Designing a minibinder for an antibiotic biosynthesis monooxygenase

The starting design is a 90-residue minibinder that rests its second and third helices against the target, an antibiotic biosynthesis monooxygenase from Actinobacillus delphinicola. All structures and binding effects described here are model predictions, and none is an experimental measurement.

Target sequence: MSIVLIATIRAKAEFRDEIKTACEQMVKPSLADRGCEAYRLHLNTKDANEFVFYEVWQDASAIEAHNQSAHFQKFLSEIDGKCESVEIKELALI

Starting design: NEEEEEKEEKEERVEELLERLSKRPDGAVYKFLLENFRLHKKRVEESDDGGDIMRDFFKSLLKAIEEIGKGNEEDEDIKEILSILRELIR

This is the structural model for those sequences.
């Protein structure tokens, strides 16, 4: 059963453009990860500092491989200290 | 058994250290890692063979904290969480 993740990154205002670039750079490599079914980046239309990933993964093994990837680790390093919050939700289809 | 109890105590300590790191002014990424840790714990509870799931997660967590903790290697919470994670993945 596919797993849906919603990751919400709220940038500090002074780092907003840098965070946007880091988020954008995640899309293509993550789409190539084994078991990635969707990986889409969105901007909150009412908050220019809030970036939201919609992700669909085949299973938990795929998520874990993604979390170990060089692009994921680089992303964490690039956003560290530059965000107001970074949150994740796991969703199930009802 | 004693080995399972020691592993559980280490896992609880990792969560505690993530909570402390997440409450720091620049703790947003640690808060994200804490949320991921809790999601993986839930998957383990729902699985008959959850041990490999948590071990793989601890490998990811170790890599993340090593990378974002560069420049903070002398921090006691960082030193402790790295030490525990290295034990958990052996």
């Amino acid at each position: 059963m596919s797993i849906v993740l919603i990751a919400t990154i709220r940038a500090k205002a002074e780092f907003r453009d840098e965070i946007k670039t880091a988020c954008e750079q995640m899309v293509k490599p993550s789409l190539a990860d084994r078991g990635c079914e969707a990986y889409r980046l969105h901007l909150n239309t009412k908050d220019a500092n809030e970036f939201v990933f919609y992700e669909v993964w085949q299973d938990a093994s795929a998520i874990e491989a993604h979390n170990q990837s060089a692009h994921f680790q680089k992303f964490l390093s690039e956003i560290d200290g530059k965000c107001e919050s970074v949150e994740i939700k796991e969703l199930a289809l009802i | 058994n004693e080995e399972e109890e020691e592993k559980e105590e280490k896992e609880e300590r990792v969560e505690e250290l993530l909570e402390r790191l997440s409450k720091r002014p620049d703790g947003a990424v640690y808060k994200f890692l804490l949320e991921n840790f809790r999601l993986h714990k839930k998957r383990v509870e729902e699985s008959d063979d959850g041990g490999d799931i948590m071990r793989d997660f601890f490998k990811s967590l170790l890599k993340a904290i090593e990378e974002i903790g560069k420049g903070n290697e002398e921090d006691e919470d960082i030193k402790e969480i790295l030490s525990i994670l290295r034990e958990l993945i052996r």

Binder helix 2 runs along a target strand, with F32 lying against target F72, L76, V86 and I88, and R43 forming a salt bridge with target E90. Helix 3 follows the helical surface from target E64 to D80, while binder D26, in a loop, pairs with target K12. Every substitution is made in the binder, and each variant is built on and compared with the current lead, the best design up to that point.

1. What happens when D26Y, in the loop, is combined with V29P, in helix 2? Result: A large predicted loss. In the lead, D26 forms a salt bridge with target K12 and touches G81, while V29 rests on target I79 and D80. The variant has no reliable modelled placement. Tyrosine removes the charge and proline may distort the helix, but their effects cannot be separated. The starting design remains the lead.

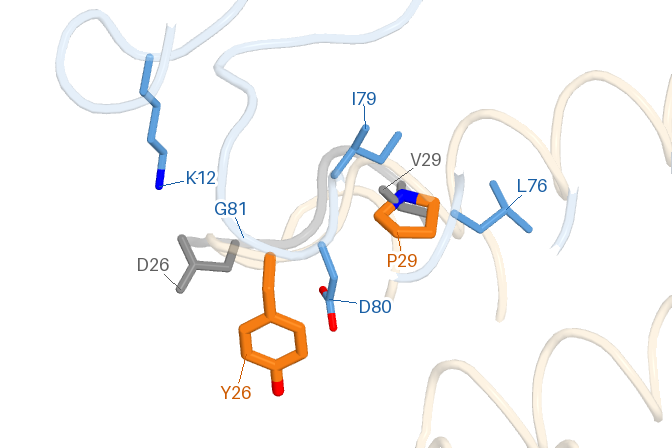
D26Y and V29P near target K12, I79, D80 and G81, with old side chains in gray, new ones in orange and target residues in blue. In every panel, a dashed line is a polar contact in that particular model; the text goes by what most predictions agree on, which may be fewer bonds.

2. How does the charge reversal K59E, in helix 3, affect the design? Result: Predicted binding is essentially unchanged. K59 only grazes target Q68, whereas glutamate makes a hydrogen bond to it. A bond at the rim probably gains little over the bonds both side chains could make with water. The substitution is not kept.

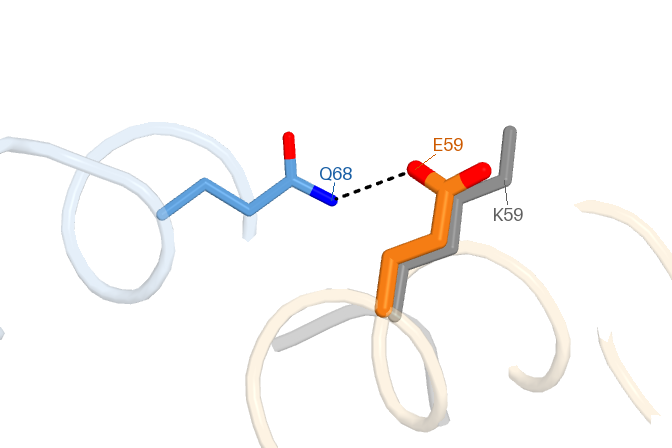
K59E beside target Q68.

3. What does E35L do in helix 2? Result: It is expected to hurt badly. Binder E35 hydrogen-bonds to the backbone of target I88, which a leucine side chain cannot do, and the model no longer settles on a bound arrangement. This suggests that the target strand needs a polar partner here. The lead keeps E35.

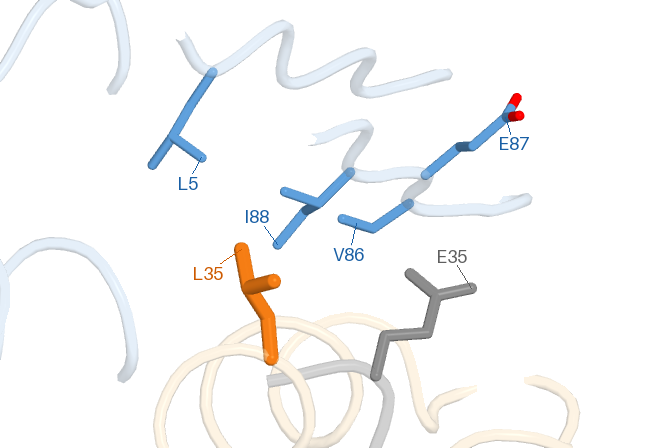
E35L near target V86, E87 and I88.

4. How does I68S, in helix 3, compare with the lead? Result: The variant is much less likely to bind, by the model. Binder I68 lies against target L76 and D80, and with serine no dependable complex is predicted. The small polar side chain probably cannot replace the nonpolar surface that isoleucine offers. I68 stays.

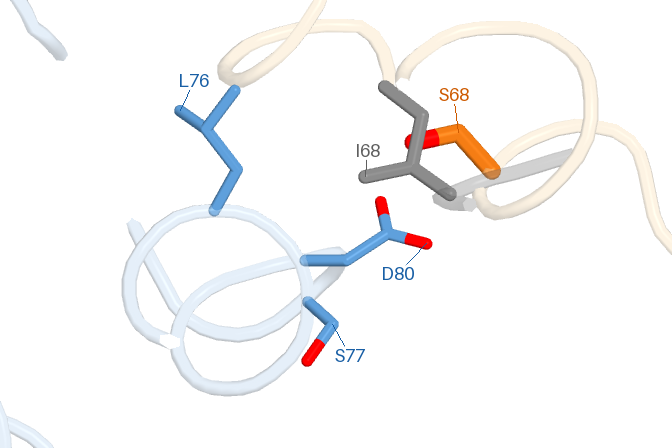
I68S near target L76, S77 and D80.

5. What follows from D56K, in helix 3? Result: The computed effect is neutral. Like aspartate, lysine leans on target E64 and hydrogen-bonds through its own backbone to target Q68. Binder L39 also gains contact with target I88. A positive charge beside E64 looks attractive, but no salt bridge appears, so charge alone seems to matter little here. The lead is unchanged.

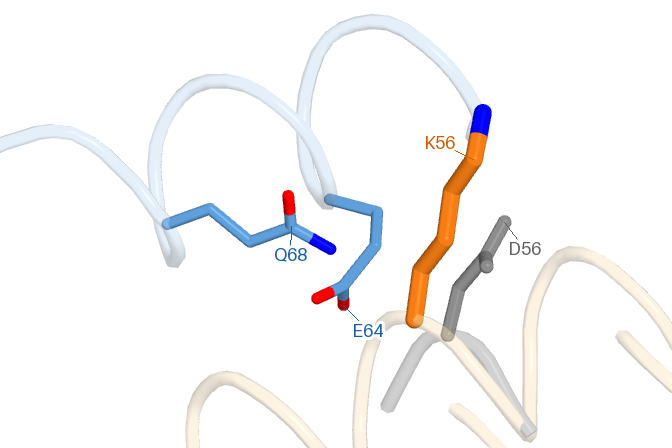
D56K beside target E64 and Q68.

6. How do F57Y and S60A fare together in helix 3? Result: The pair is computed to be unfavorable. Binder F57 and S60 both hydrogen-bond to target E64, the former through its backbone. Both bonds disappear, although Y57 touches E64 and A60 still meets target N67 and Q68. Binder H40 gains packing against E64, while N36 leaves target I88. The lost bonds may contribute, but neither substitution is tested alone, and neither is kept.

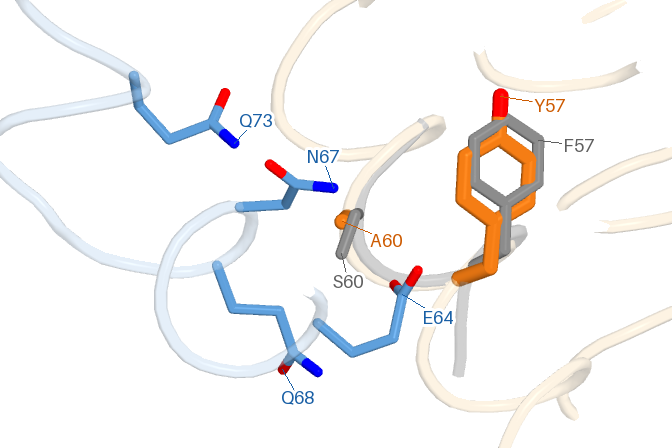
F57Y and S60A near target E64, N67, Q68 and Q73.

7. What is the effect of D26N, in the loop, with D56M, in helix 3? Result: A predicted gain. N26 replaces the salt bridge to target K12 with a hydrogen bond and still touches G81. M56 retains the contact with target E64 and the backbone bond to Q68, and binder H40 now packs against E64. Binder S60 loses its bond to E64, and binder E67 and I68 loosen from target S77 and L76, respectively.

These contacts do not clearly explain the gain. Removing a negative charge beside E64 could help, yet D56K does that without benefit, so methionine's nonpolar character or the change at 26 may be responsible. Both substitutions enter the current lead.

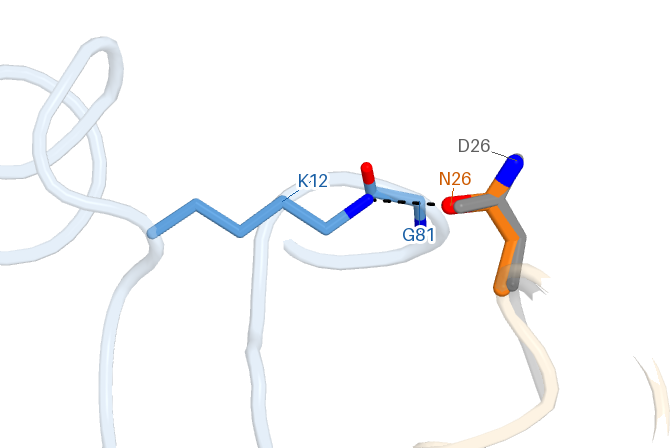
D26N beside target K12 and G81.

8. What does A64F do in helix 3? Result: It is expected to hurt. The backbone of binder A64 hydrogen-bonds to target Q73. Phenylalanine gives up this bond and reaches target L76, and binder I68 picks up S77. Meanwhile, binder S60 loses target N67 and Q68, and H40 loses its packing on target E64. The large ring probably displaces the helix, so alanine is retained.

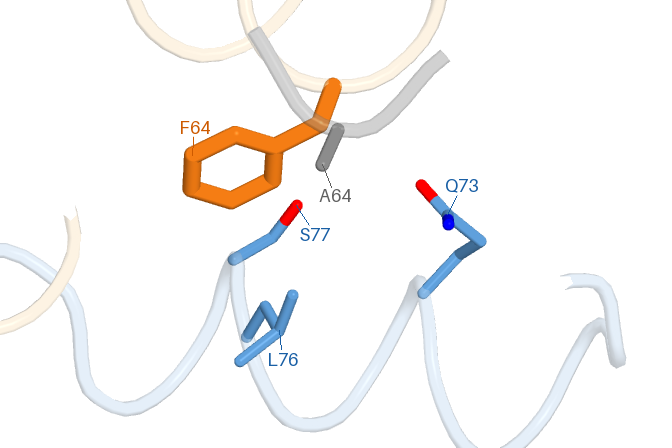
A64F near target Q73, L76 and S77.

9. How does the design respond to F57L, in helix 3? Result: The variant is more likely to bind, by the model. Leucine still rests on target E64, though the backbone hydrogen bond is gone. Binder N36 now bonds to E64, and H40 and R43 settle against target A60. In exchange, binder A28, F32 and N36 lose touch with target C83, L76 and I88, respectively. The smaller side chain may let helix 2 sit more snugly near target A60 and E64. F57L joins the current lead.

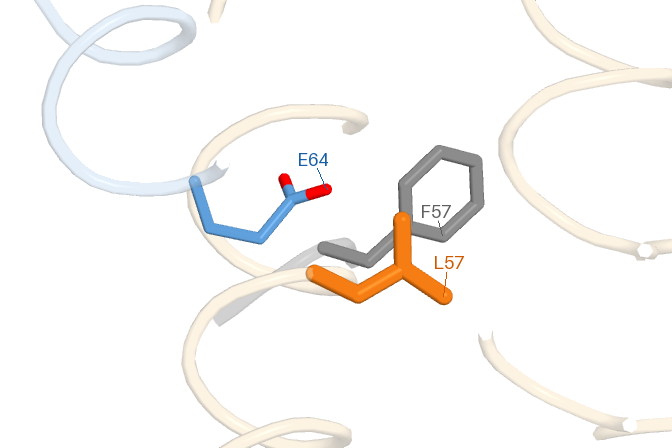
F57L beside target E64.

10. What comes of A28I, in helix 2? Result: It is computed to be strongly unfavorable. Binder A28 touches target S85, while isoleucine spreads across E84, S85 and V86. Binder V29, F32 and E35 also find new contacts, with target L76, A7 and E87. Farther along, however, L39 loses target E90, and H40 and R43 lose target A60. Bulk at one end of the helix seems to unseat the other, and the substitution is dropped.

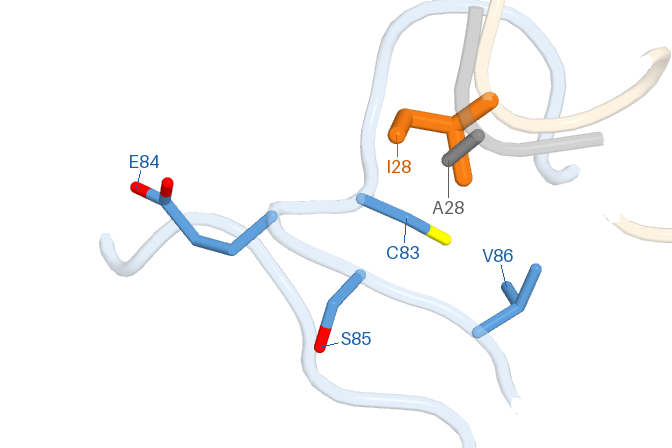
A28I near target C83, E84, S85 and V86.

11. How do E67K and I68E perform together in helix 3? Result: The predicted loss is severe. In the modelled lead, binder E67 touches target S77, and I68 meets L76 and D80. The variant cannot be placed with confidence. Glutamate at 68 would put a negative charge beside a leucine and an aspartate, a likely mismatch that agrees with I68S, although E67K may contribute. Neither is carried forward.

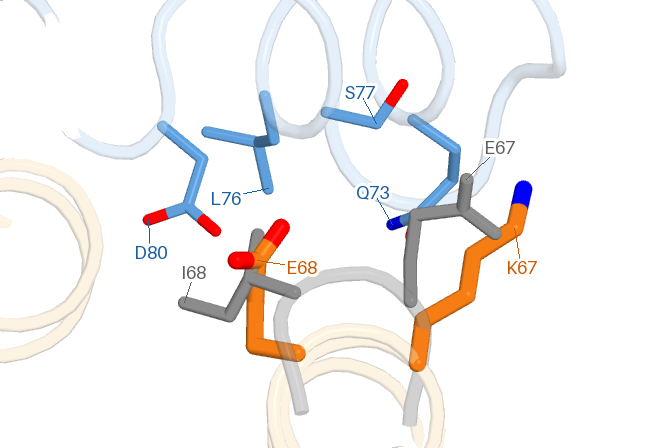
E67K and I68E near target Q73, L76, S77 and D80.

12. What does A28L do in helix 2? Result: The model makes binding far less likely. Leucine extends the contact from target S85 to C83 and E84, and binder V29, H40 and R43 gain target L76, I63 and I3, respectively. However, N26 loses its bond to target K12, R43 leaves target A60, and I53 leaves target S61. As with isoleucine, the added bulk appears to shift the binder out of position. The lead keeps A28.

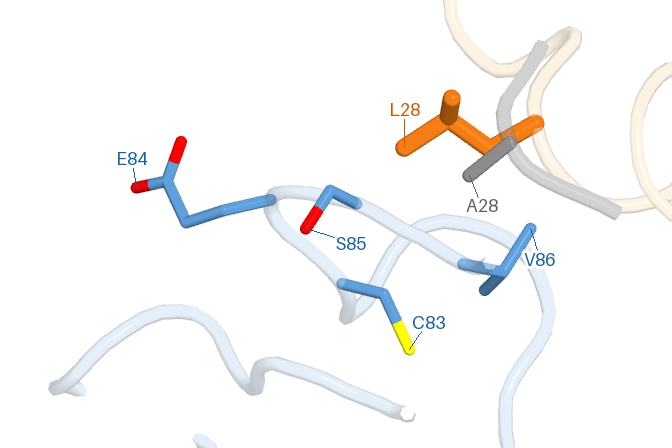
A28L near target C83, E84, S85 and V86.

13. What happens with F32P and E35L together in helix 2? Result: The pair is expected to hurt greatly. Binder F32 covers target F72, V86 and I88, and E35 bonds to the I88 backbone. No trustworthy complex emerges without them. Proline removes the ring and may bend the helix, but E35L alone already brings a large predicted loss, so the cost of F32P is unknown. The lead stands.

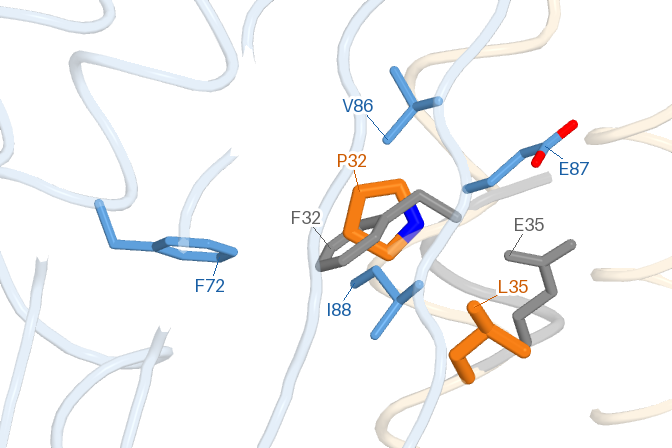
F32P and E35L near target F72, V86, E87 and I88.

14. How does L39H, in helix 2, fare with A64L, in helix 3? Result: The combination is computed to be highly unfavorable. In the lead, L39 rests on target I88 and E90, and the backbone of A64 bonds to target Q73. The variant's position on the target is uncertain. Histidine may suit I88 poorly, and leucine may crowd the helix as A64F seems to, but either could dominate. Both are set aside.

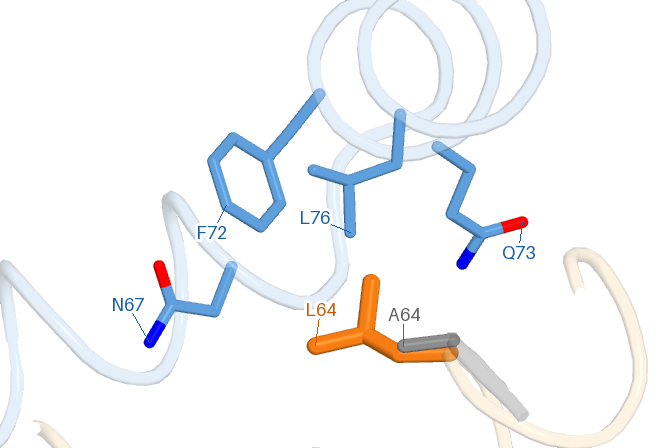
A64L near target N67, F72, Q73 and L76.

15. What is the outcome of E35Q with R43G, both in helix 2? Result: A predicted loss. Q35 preserves the hydrogen bond to the backbone of target I88. G43, however, has no lasting target contact, where arginine touches A60 and forms a salt bridge with E90. Binder N36 also loses its bond to target E64, and H40 leaves target A60. Removing the arginine is the likelier cause, though the pair cannot prove it. The lead is unchanged.

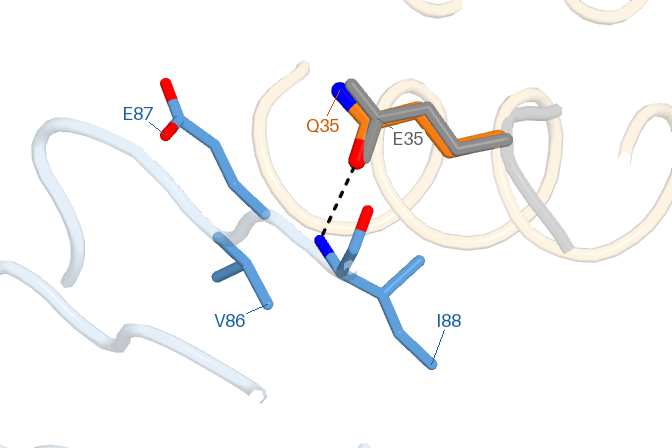
E35Q near target V86, E87 and I88.

16. What follows from E35R, in helix 2, with L57Q, in helix 3? Result: By the model, binding becomes much less likely. The lead's E35 bonds to the target I88 backbone and its L57 rests on target E64, but the variant has no credible modelled fit. Unlike glutamate and glutamine, arginine has no side-chain oxygen to accept a hydrogen bond, which may matter at 35. Making 57 polar could also be costly. Neither substitution is kept.

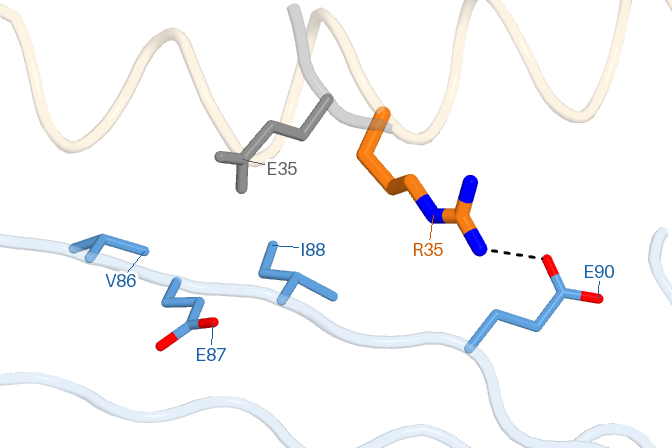
E35R near target V86, E87, I88 and E90.

17. How do A28L and E35L behave together in helix 2? Result: A large loss is predicted. The substitutions replace the alanine against target S85 and the glutamate bonded to the I88 backbone, and the model finds no convincing placement. Each is strongly unfavorable alone, and nothing suggests that one compensates for the other. The current lead stays.

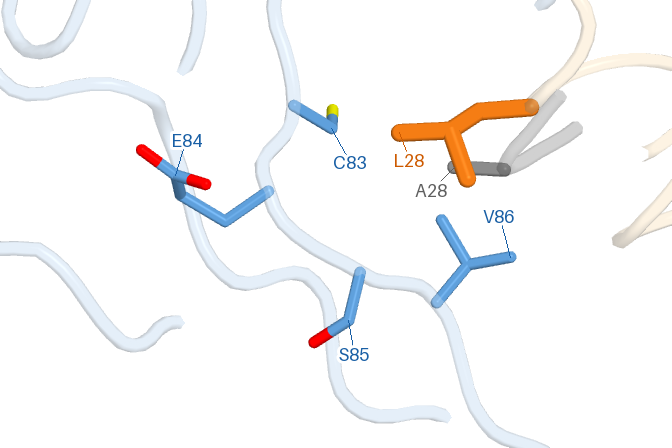
A28L beside target C83, E84, S85 and V86.

18. What do A64S and E67N do together in helix 3? Result: They are expected to help. S64 hydrogen-bonds to target Q73, where alanine does so through its backbone. N67 trades the contact with target S77 for bonds to both the side chain and the backbone of Q73. Binder S60 gains contact with target Q68, and K63 bonds to the Q68 backbone. Compact polar side chains seem to suit this polar surface, although the credit cannot be divided between them. This variant becomes the lead.

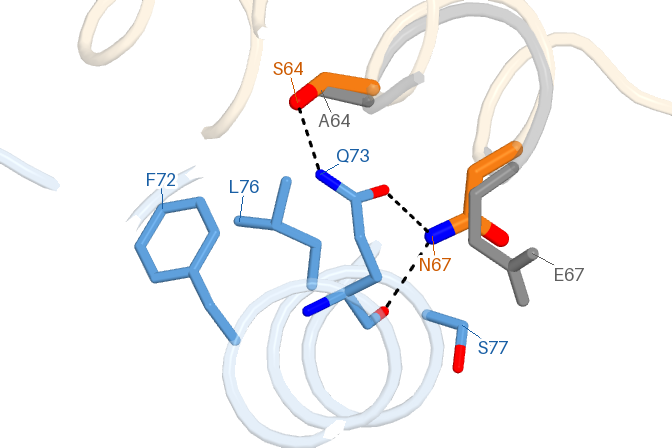
A64S and E67N near target F72, Q73, L76 and S77.

The best design overall carries D26N, D56M, F57L, A64S and E67N. It is predicted to be far more likely to bind than the starting design, and its interface is modelled with confidence.

Final design: NEEEEEKEEKEERVEELLERLSKRPNGAVYKFLLENFRLHKKRVEESDDGGDIMRMLFKSLLKSIENIGKGNEEDEDIKEILSILRELIR

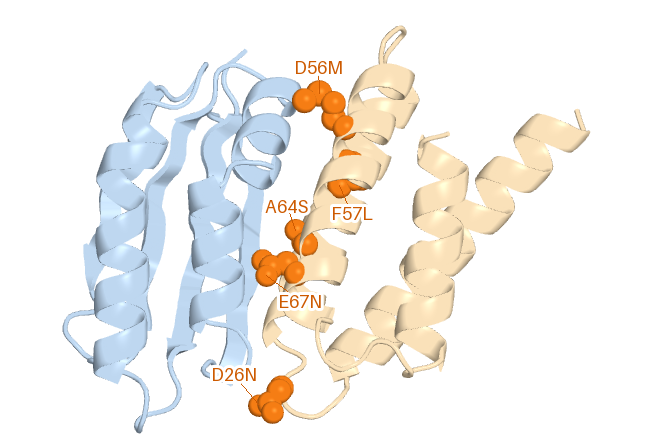
The final complex, with the target in pale blue, the binder in pale orange and side chains that differ from the start as orange spheres.

What does this target want from a binder? Along helix 2, the predictions favor a small residue at binder position 28, against target S85, and a hydrogen-bond acceptor at 35 for the I88 backbone, with glutamate the best supported. The favored designs also keep F32 over target F72, V86 and I88, L39 on I88 and E90, and R43 paired with E90, though none of these three is tested alone.

On helix 3, the predictions favor leucine over phenylalanine at 57, beside target E64, which also receives hydrogen bonds from binder N36, H40 and S60. They favor nonpolar isoleucine at 68, against target L76, and the small polar pair S64 and N67 at Q73. M56 and the loop's N26 are favored as a pair, while reversing the charge at 56 or 59 makes little computed difference.

The predictions argue against bulk at 28 or 64, leucine at 35, polar residues at 68 and, less certainly, proline in helix 2. Extra local contacts are a poor guide when they come with the loss of contacts elsewhere along the binder.